The target was a calcineurin-like phosphoesterase domain-containing protein from Alphaproteobacteria.

Target sequence: MIVAQVSDIHAAPGNDNMSRLARAVSWLAEVKPDAIVVSGDLIDEGWIEGYAEIGSRLNELNCPVLVVPGNSDNRHALSSAFTNRHGQVDNCEAVHFRAEFGTIRLVGLDTSLSGSAAGDVAQHLDWLKQALDLPGAQSTLIFTHHHVVPCGIPPMDAVIAQGREELSAMLTQRSLRPLAISSGHVHRPMSAALAAIPTHICGSICAANPLWFGGPSVPAVNDPPMIMVHRFAADGLVSSHVGV

Starting nanobody binder, numbered sequentially along the chain: QVQLVESGGGLVQPGGSLRLSCAASGSDFSNTEYGWYRQAPGKQRELVAHINVDGSTNYADSVKGRFTISRDNAKNTVYLQMNSLKPEDTAVYYCNEEGTLLPGGAIVYYYGLRSWGQGTQVTVSS

All structures and binding effects described here were computed, and none was measured.

## Candidate 1: Y109W

When Y109W was introduced into the binder's CDR3 loop, the predicted verdict for binding was impairment. Neither the starting sequence nor this variant could be placed reliably on the target, so no contact explained the cost of the larger ring. The starting design remained the parent sequence.

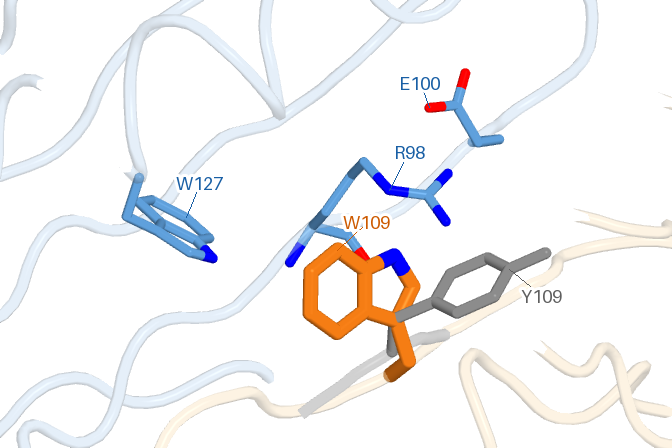
Binder mutation Y109W is shown with target R98, E100 and W127, with the old side chain in gray, the new one in orange and target residues in blue. Throughout, dashed lines are the polar contacts of just the one model drawn; the description keeps to bonds found in a majority of the models.

## Candidate 2: S115Y

S115Y was expected to leave the complex with the target essentially unchanged. A small hydroxyl side chain in CDR3 became a bulky aromatic one, but the binding mode was uncertain with either. The mutation was not kept.

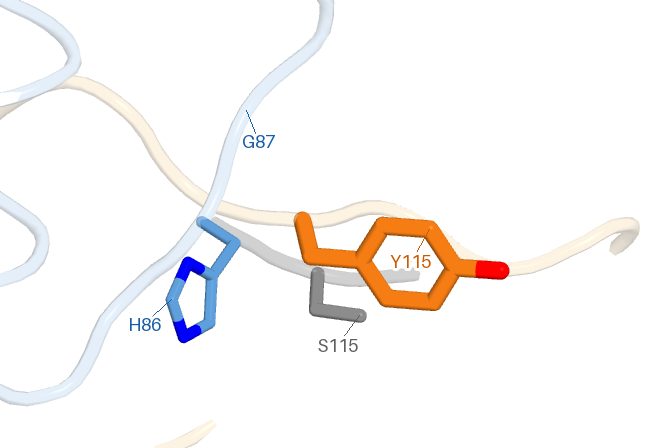
Binder mutation S115Y is shown with target H86 and G87.

## Candidate 3: G112E

Benchmarked against the parent sequence, the G112E variant ranked lower for predicted binding. Glutamate added charge and reduced backbone freedom in CDR3. With no reliable model of either complex, the loss could not be assigned to either effect, and G112 stayed.

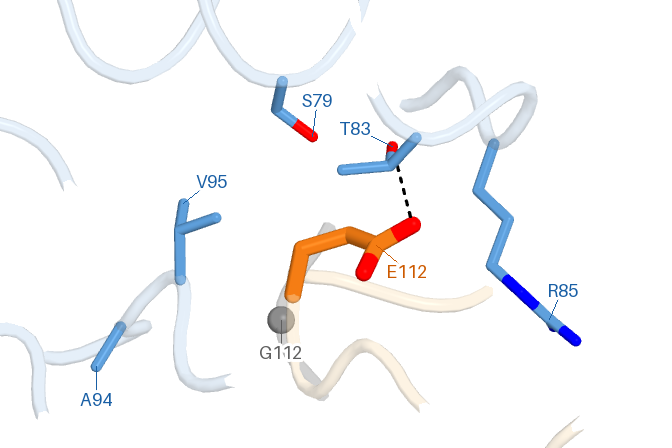
Binder mutation G112E is shown with target S79, T83, R85, A94 and V95.

## Candidate 4: I107T

With I107T, the computed verdict for binding was improvement. The binder now adopted a defined position on the target, in which its T107 lay against target E100 and formed a main-chain hydrogen bond with it. Threonine keeps the β-branching of isoleucine, which suits an extended backbone, and its polarity may have made it a better neighbour for a carboxylate. I107T entered the parent sequence.

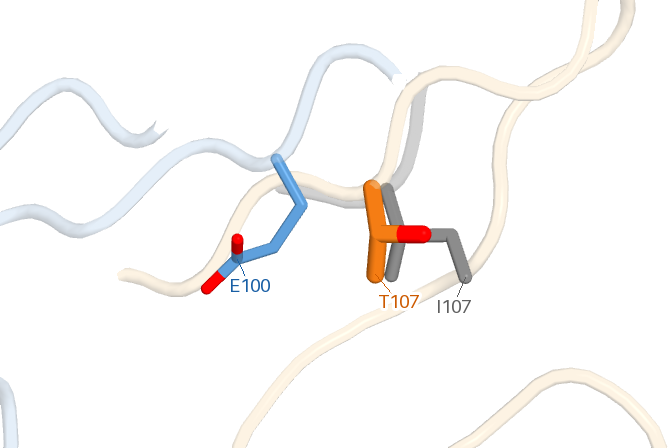
Binder mutation I107T is shown with target E100.

## Candidate 5: R114K

R114K was expected to weaken the complex. Binder R114 had rested against target R85 despite their like charges, whereas the lysine variant had no dependable docking geometry. Flat guanidinium groups can stack on one another, so lysine may have kept the repulsion while losing the compensating contact. R114 was retained.

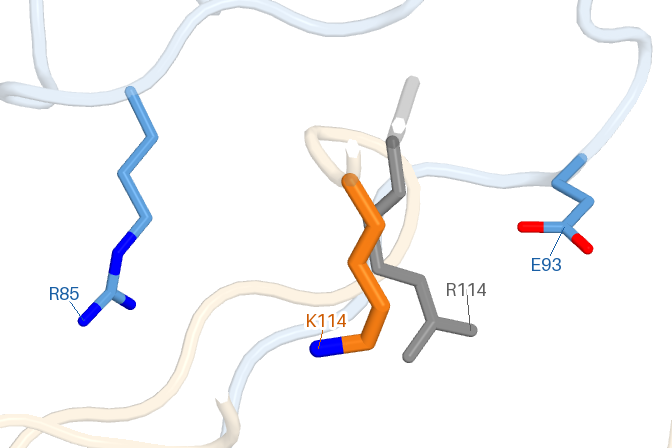
Binder mutation R114K is shown with target R85 and E93.

## Candidate 6: A106I

Compared with the parent sequence, the A106I variant ranked far higher for predicted binding. Binder A106 had reached only target F101, but isoleucine also contacted target M1 and P64. The larger aliphatic side chain probably filled this hydrophobic patch more completely. Elsewhere, binder E97 gained a salt bridge to target R85, and binder L113 lost contact with target N91. A106I was carried forward alongside I107T.

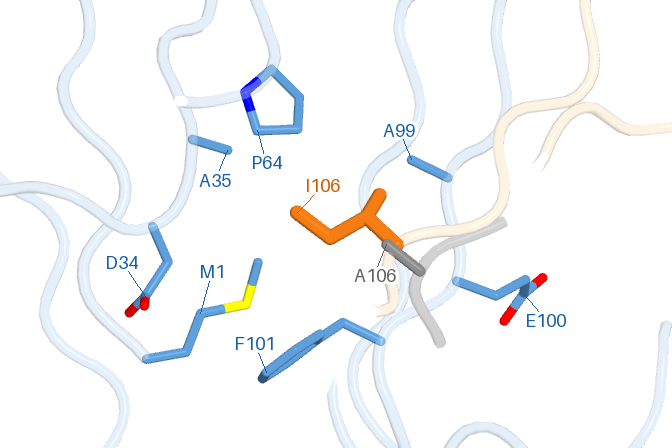
Binder mutation A106I is shown with target residues including M1, P64 and F101.

## Candidate 7: Y111M

On introducing Y111M, the modelled verdict for binding was severe impairment. Binder Y111 had formed a main-chain hydrogen bond with target H96, packed against target H96 and W127, and hydrogen-bonded to target R98. With methionine, no credible arrangement of the complex emerged. A flexible, nonpolar chain was apparently no substitute for the rigid phenolic ring, and Y111 stayed.

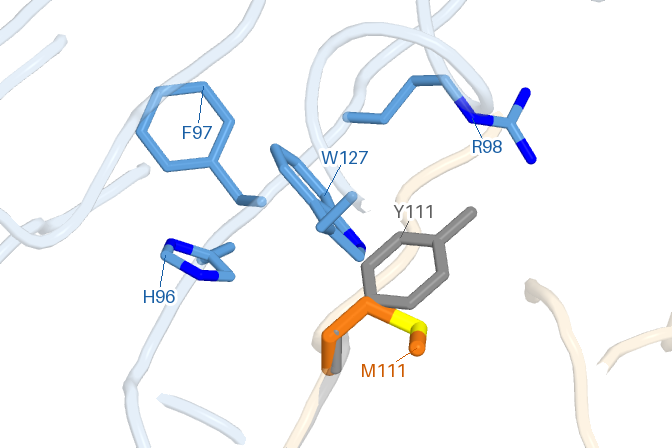
Binder mutation Y111M is shown with target H96, F97, R98 and W127.

## Candidate 8: Y109D

Y109D was expected to weaken the complex greatly. Aspartate preserved the main-chain hydrogen bond to target R98 but lost the tyrosine's packing against that residue, and it formed no salt bridge despite the complementary charge. Binder L102 and I106 lost contact with target P64 and M1, respectively, and binder Y111 lost its hydrogen bond to target R98.

New contacts outside CDR3 did not compensate: binder E33 formed a salt bridge with target R98, while binder L47 and H50 met target Q130 and L134. A ring lying against the arginine seemed more useful than an opposite charge, although the earlier Y109W result, obtained without a defined complex, suggested that aromaticity alone was insufficient. Y109 was kept.

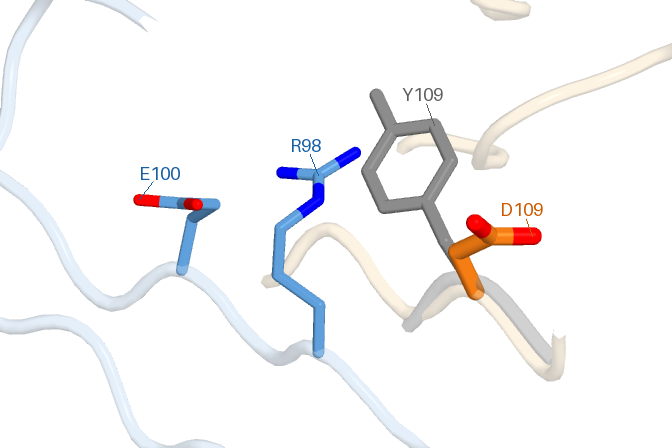
Binder mutation Y109D is shown with target R98 and E100.

## Candidate 9: I106R

Set against the parent sequence, the I106R variant ranked far lower for predicted binding. The isoleucine had been seated on target M1, P64 and F101, and with arginine the binder could no longer be positioned reliably. A long, charged side chain presumably suited this nonpolar patch poorly, implying that the gain over alanine had required hydrophobicity as well as size. I106 remained.

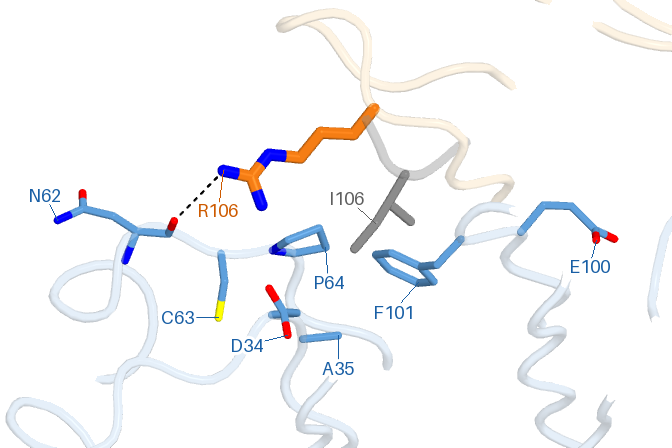
Binder mutation I106R is shown with target residues including D34, P64, E100 and F101.

## Candidate 10: Y110D

When Y110D was introduced, the predicted verdict was a large impairment of binding. Binder Y110 had packed against target T83, R85 and F97, whereas the variant had no well-defined binding mode. Aspartate was probably too short and polar to cover that surface, even with a positive charge nearby. The parent sequence was unchanged.

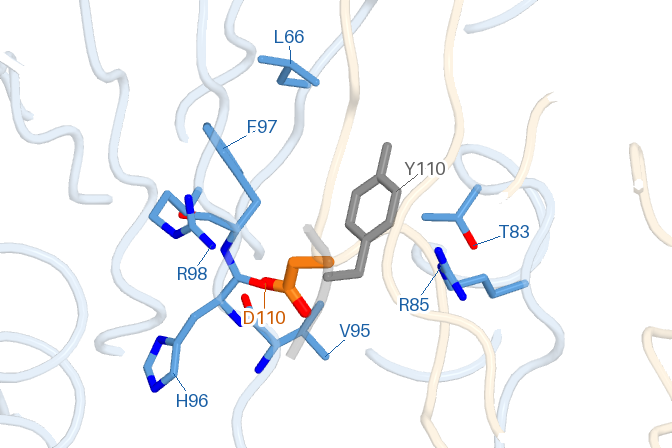
Binder mutation Y110D, with the variant superimposed on the parent's pose, is shown with target residues including T83, R85 and F97.

## Candidate 11: L113P

L113P was expected to strengthen the complex. Binder L113 had contacted target S79, T83 and V95. Proline instead lay against target G87 and formed main-chain hydrogen bonds with target H86 and G87. Binder Y110 gained contact with target N84, while binder G112 made a backbone hydrogen bond to target R85 and binder R114 packed against that same arginine.

The gain came despite losing the salt bridge from binder E97 to target R85, the contact of binder Y110 with target F97, and the hydrogen bond from binder Y111 to target R98. Proline restricts the backbone and may have held CDR3 in a shape matching the target loop. L113P joined A106I/I107T in the parent sequence.

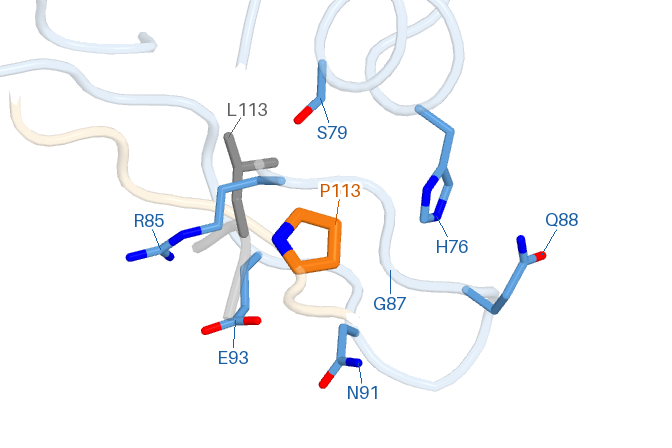
Binder mutation L113P is shown with target residues including S79, R85 and G87.

## Candidate 12: Y111R

Relative to the parent sequence, the Y111R variant ranked far lower for computed binding. Binder Y111 had been packed against target H96, F97 and W127, with its main chain bonded to H96, and the arginine variant yielded no trustworthy placement. Together with Y111M, this suggested that the aromatic surface favored a ring over a flexible chain, whether neutral or charged. Y111 was again retained.

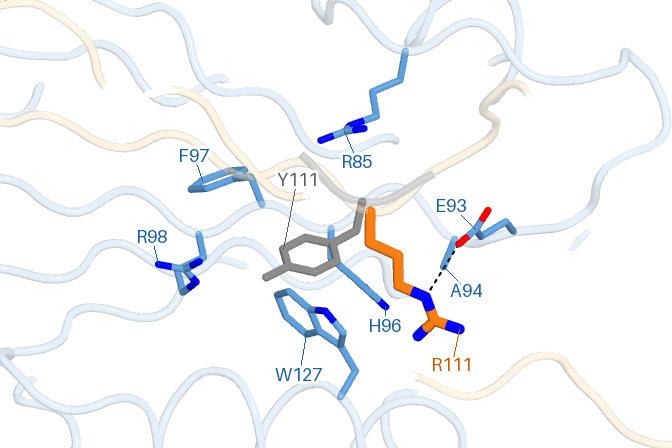
Binder mutation Y111R is shown with target residues including H96, F97, R98 and W127.

## Candidate 13: G105S

With G105S, the modelled verdict for binding was substantial impairment. Glycine and serine both only grazed target E100 and F101, so the local contacts did not explain the loss. Elsewhere, binder I106 lost target M1, binder Y110 lost target N84, and binder P113 lost its main-chain bond to target H86. Binder Y110 and Y111 did regain their interactions with target F97 and R98, respectively. These scattered changes suggested a shift of the loop, which may have needed a conformation accessible mainly to glycine. The mutation was dropped.

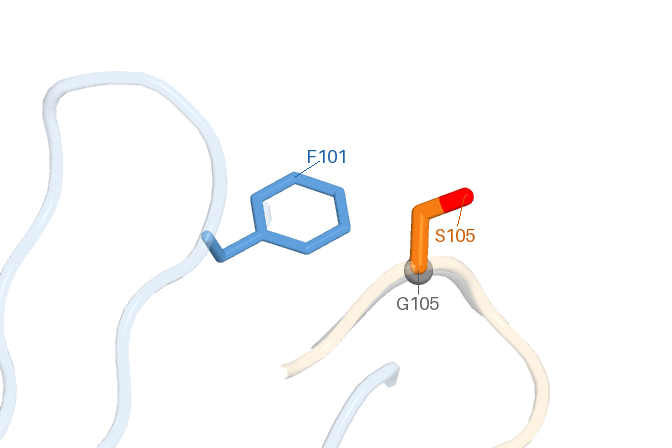
Binder mutation G105S is shown with target F101.

## Candidate 14: G105Y

G105Y was expected to weaken the complex severely. Binder G105 had made only marginal contact with target E100 and F101, yet the tyrosine variant lacked any convincing bound arrangement. Since both small and large replacements were costly, glycine probably mattered for the shape of the loop. G105 was kept.

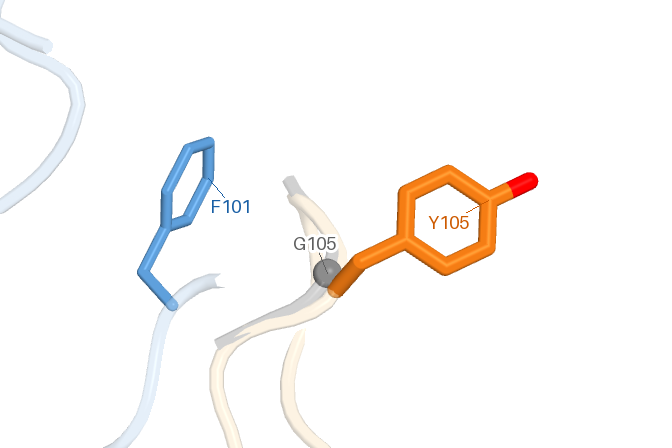
Binder mutation G105Y is shown with target F101.

## Final design and target preferences

The best design, A106I/I107T/L113P, ranked far above the start for predicted binding, although its interface was modelled with only moderate confidence.

Final binder sequence: QVQLVESGGGLVQPGGSLRLSCAASGSDFSNTEYGWYRQAPGKQRELVAHINVDGSTNYADSVKGRFTISRDNAKNTVYLQMNSLKPEDTAVYYCNEEGTLLPGGITVYYYGPRSWGQGTQVTVSS

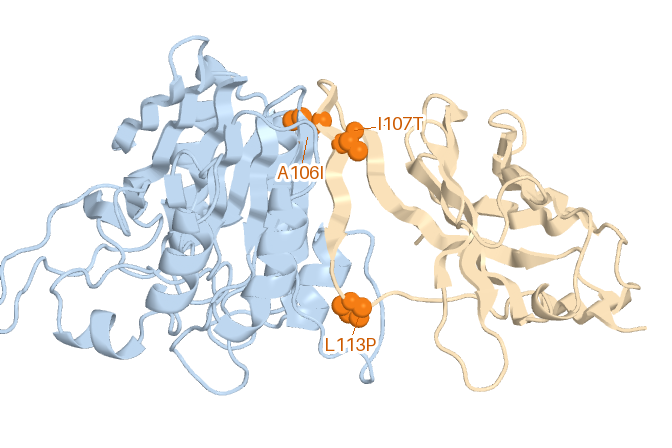
The whole final complex is shown with the target in pale blue, the binder in pale orange and the side chains that differ from the start as orange spheres.

The predictions favored an interface carried by CDR3, with the main chain of binder T107, Y109 and Y111 pairing with target strand residues E100, R98 and H96. At one end, they favored an aliphatic side chain, isoleucine, at binder position 106 against target M1, P64 and F101, and polar threonine at 107. Binder L102 and V108 added nonpolar contacts with target P64 and L66 but were not varied.

In the middle, tyrosine was preferred at binder position 109 against target R98, at 110 against target T83 and N84, and at 111 against target H96, F97 and W127. At the other end, binder G112, P113 and R114 engaged the target loop from R85 to G87, with proline preferred to leucine and arginine to lysine.

The predictions disfavored serine or tyrosine at binder position 105, arginine at 106, and every replacement tried for the three tyrosines, including aspartates near the target's arginines. Tryptophan at 109 and glutamate at 112 were also disfavored, though only before a defined complex had emerged. Overall, they favored backbone pairing and well-fitted nonpolar and aromatic packing over added charge.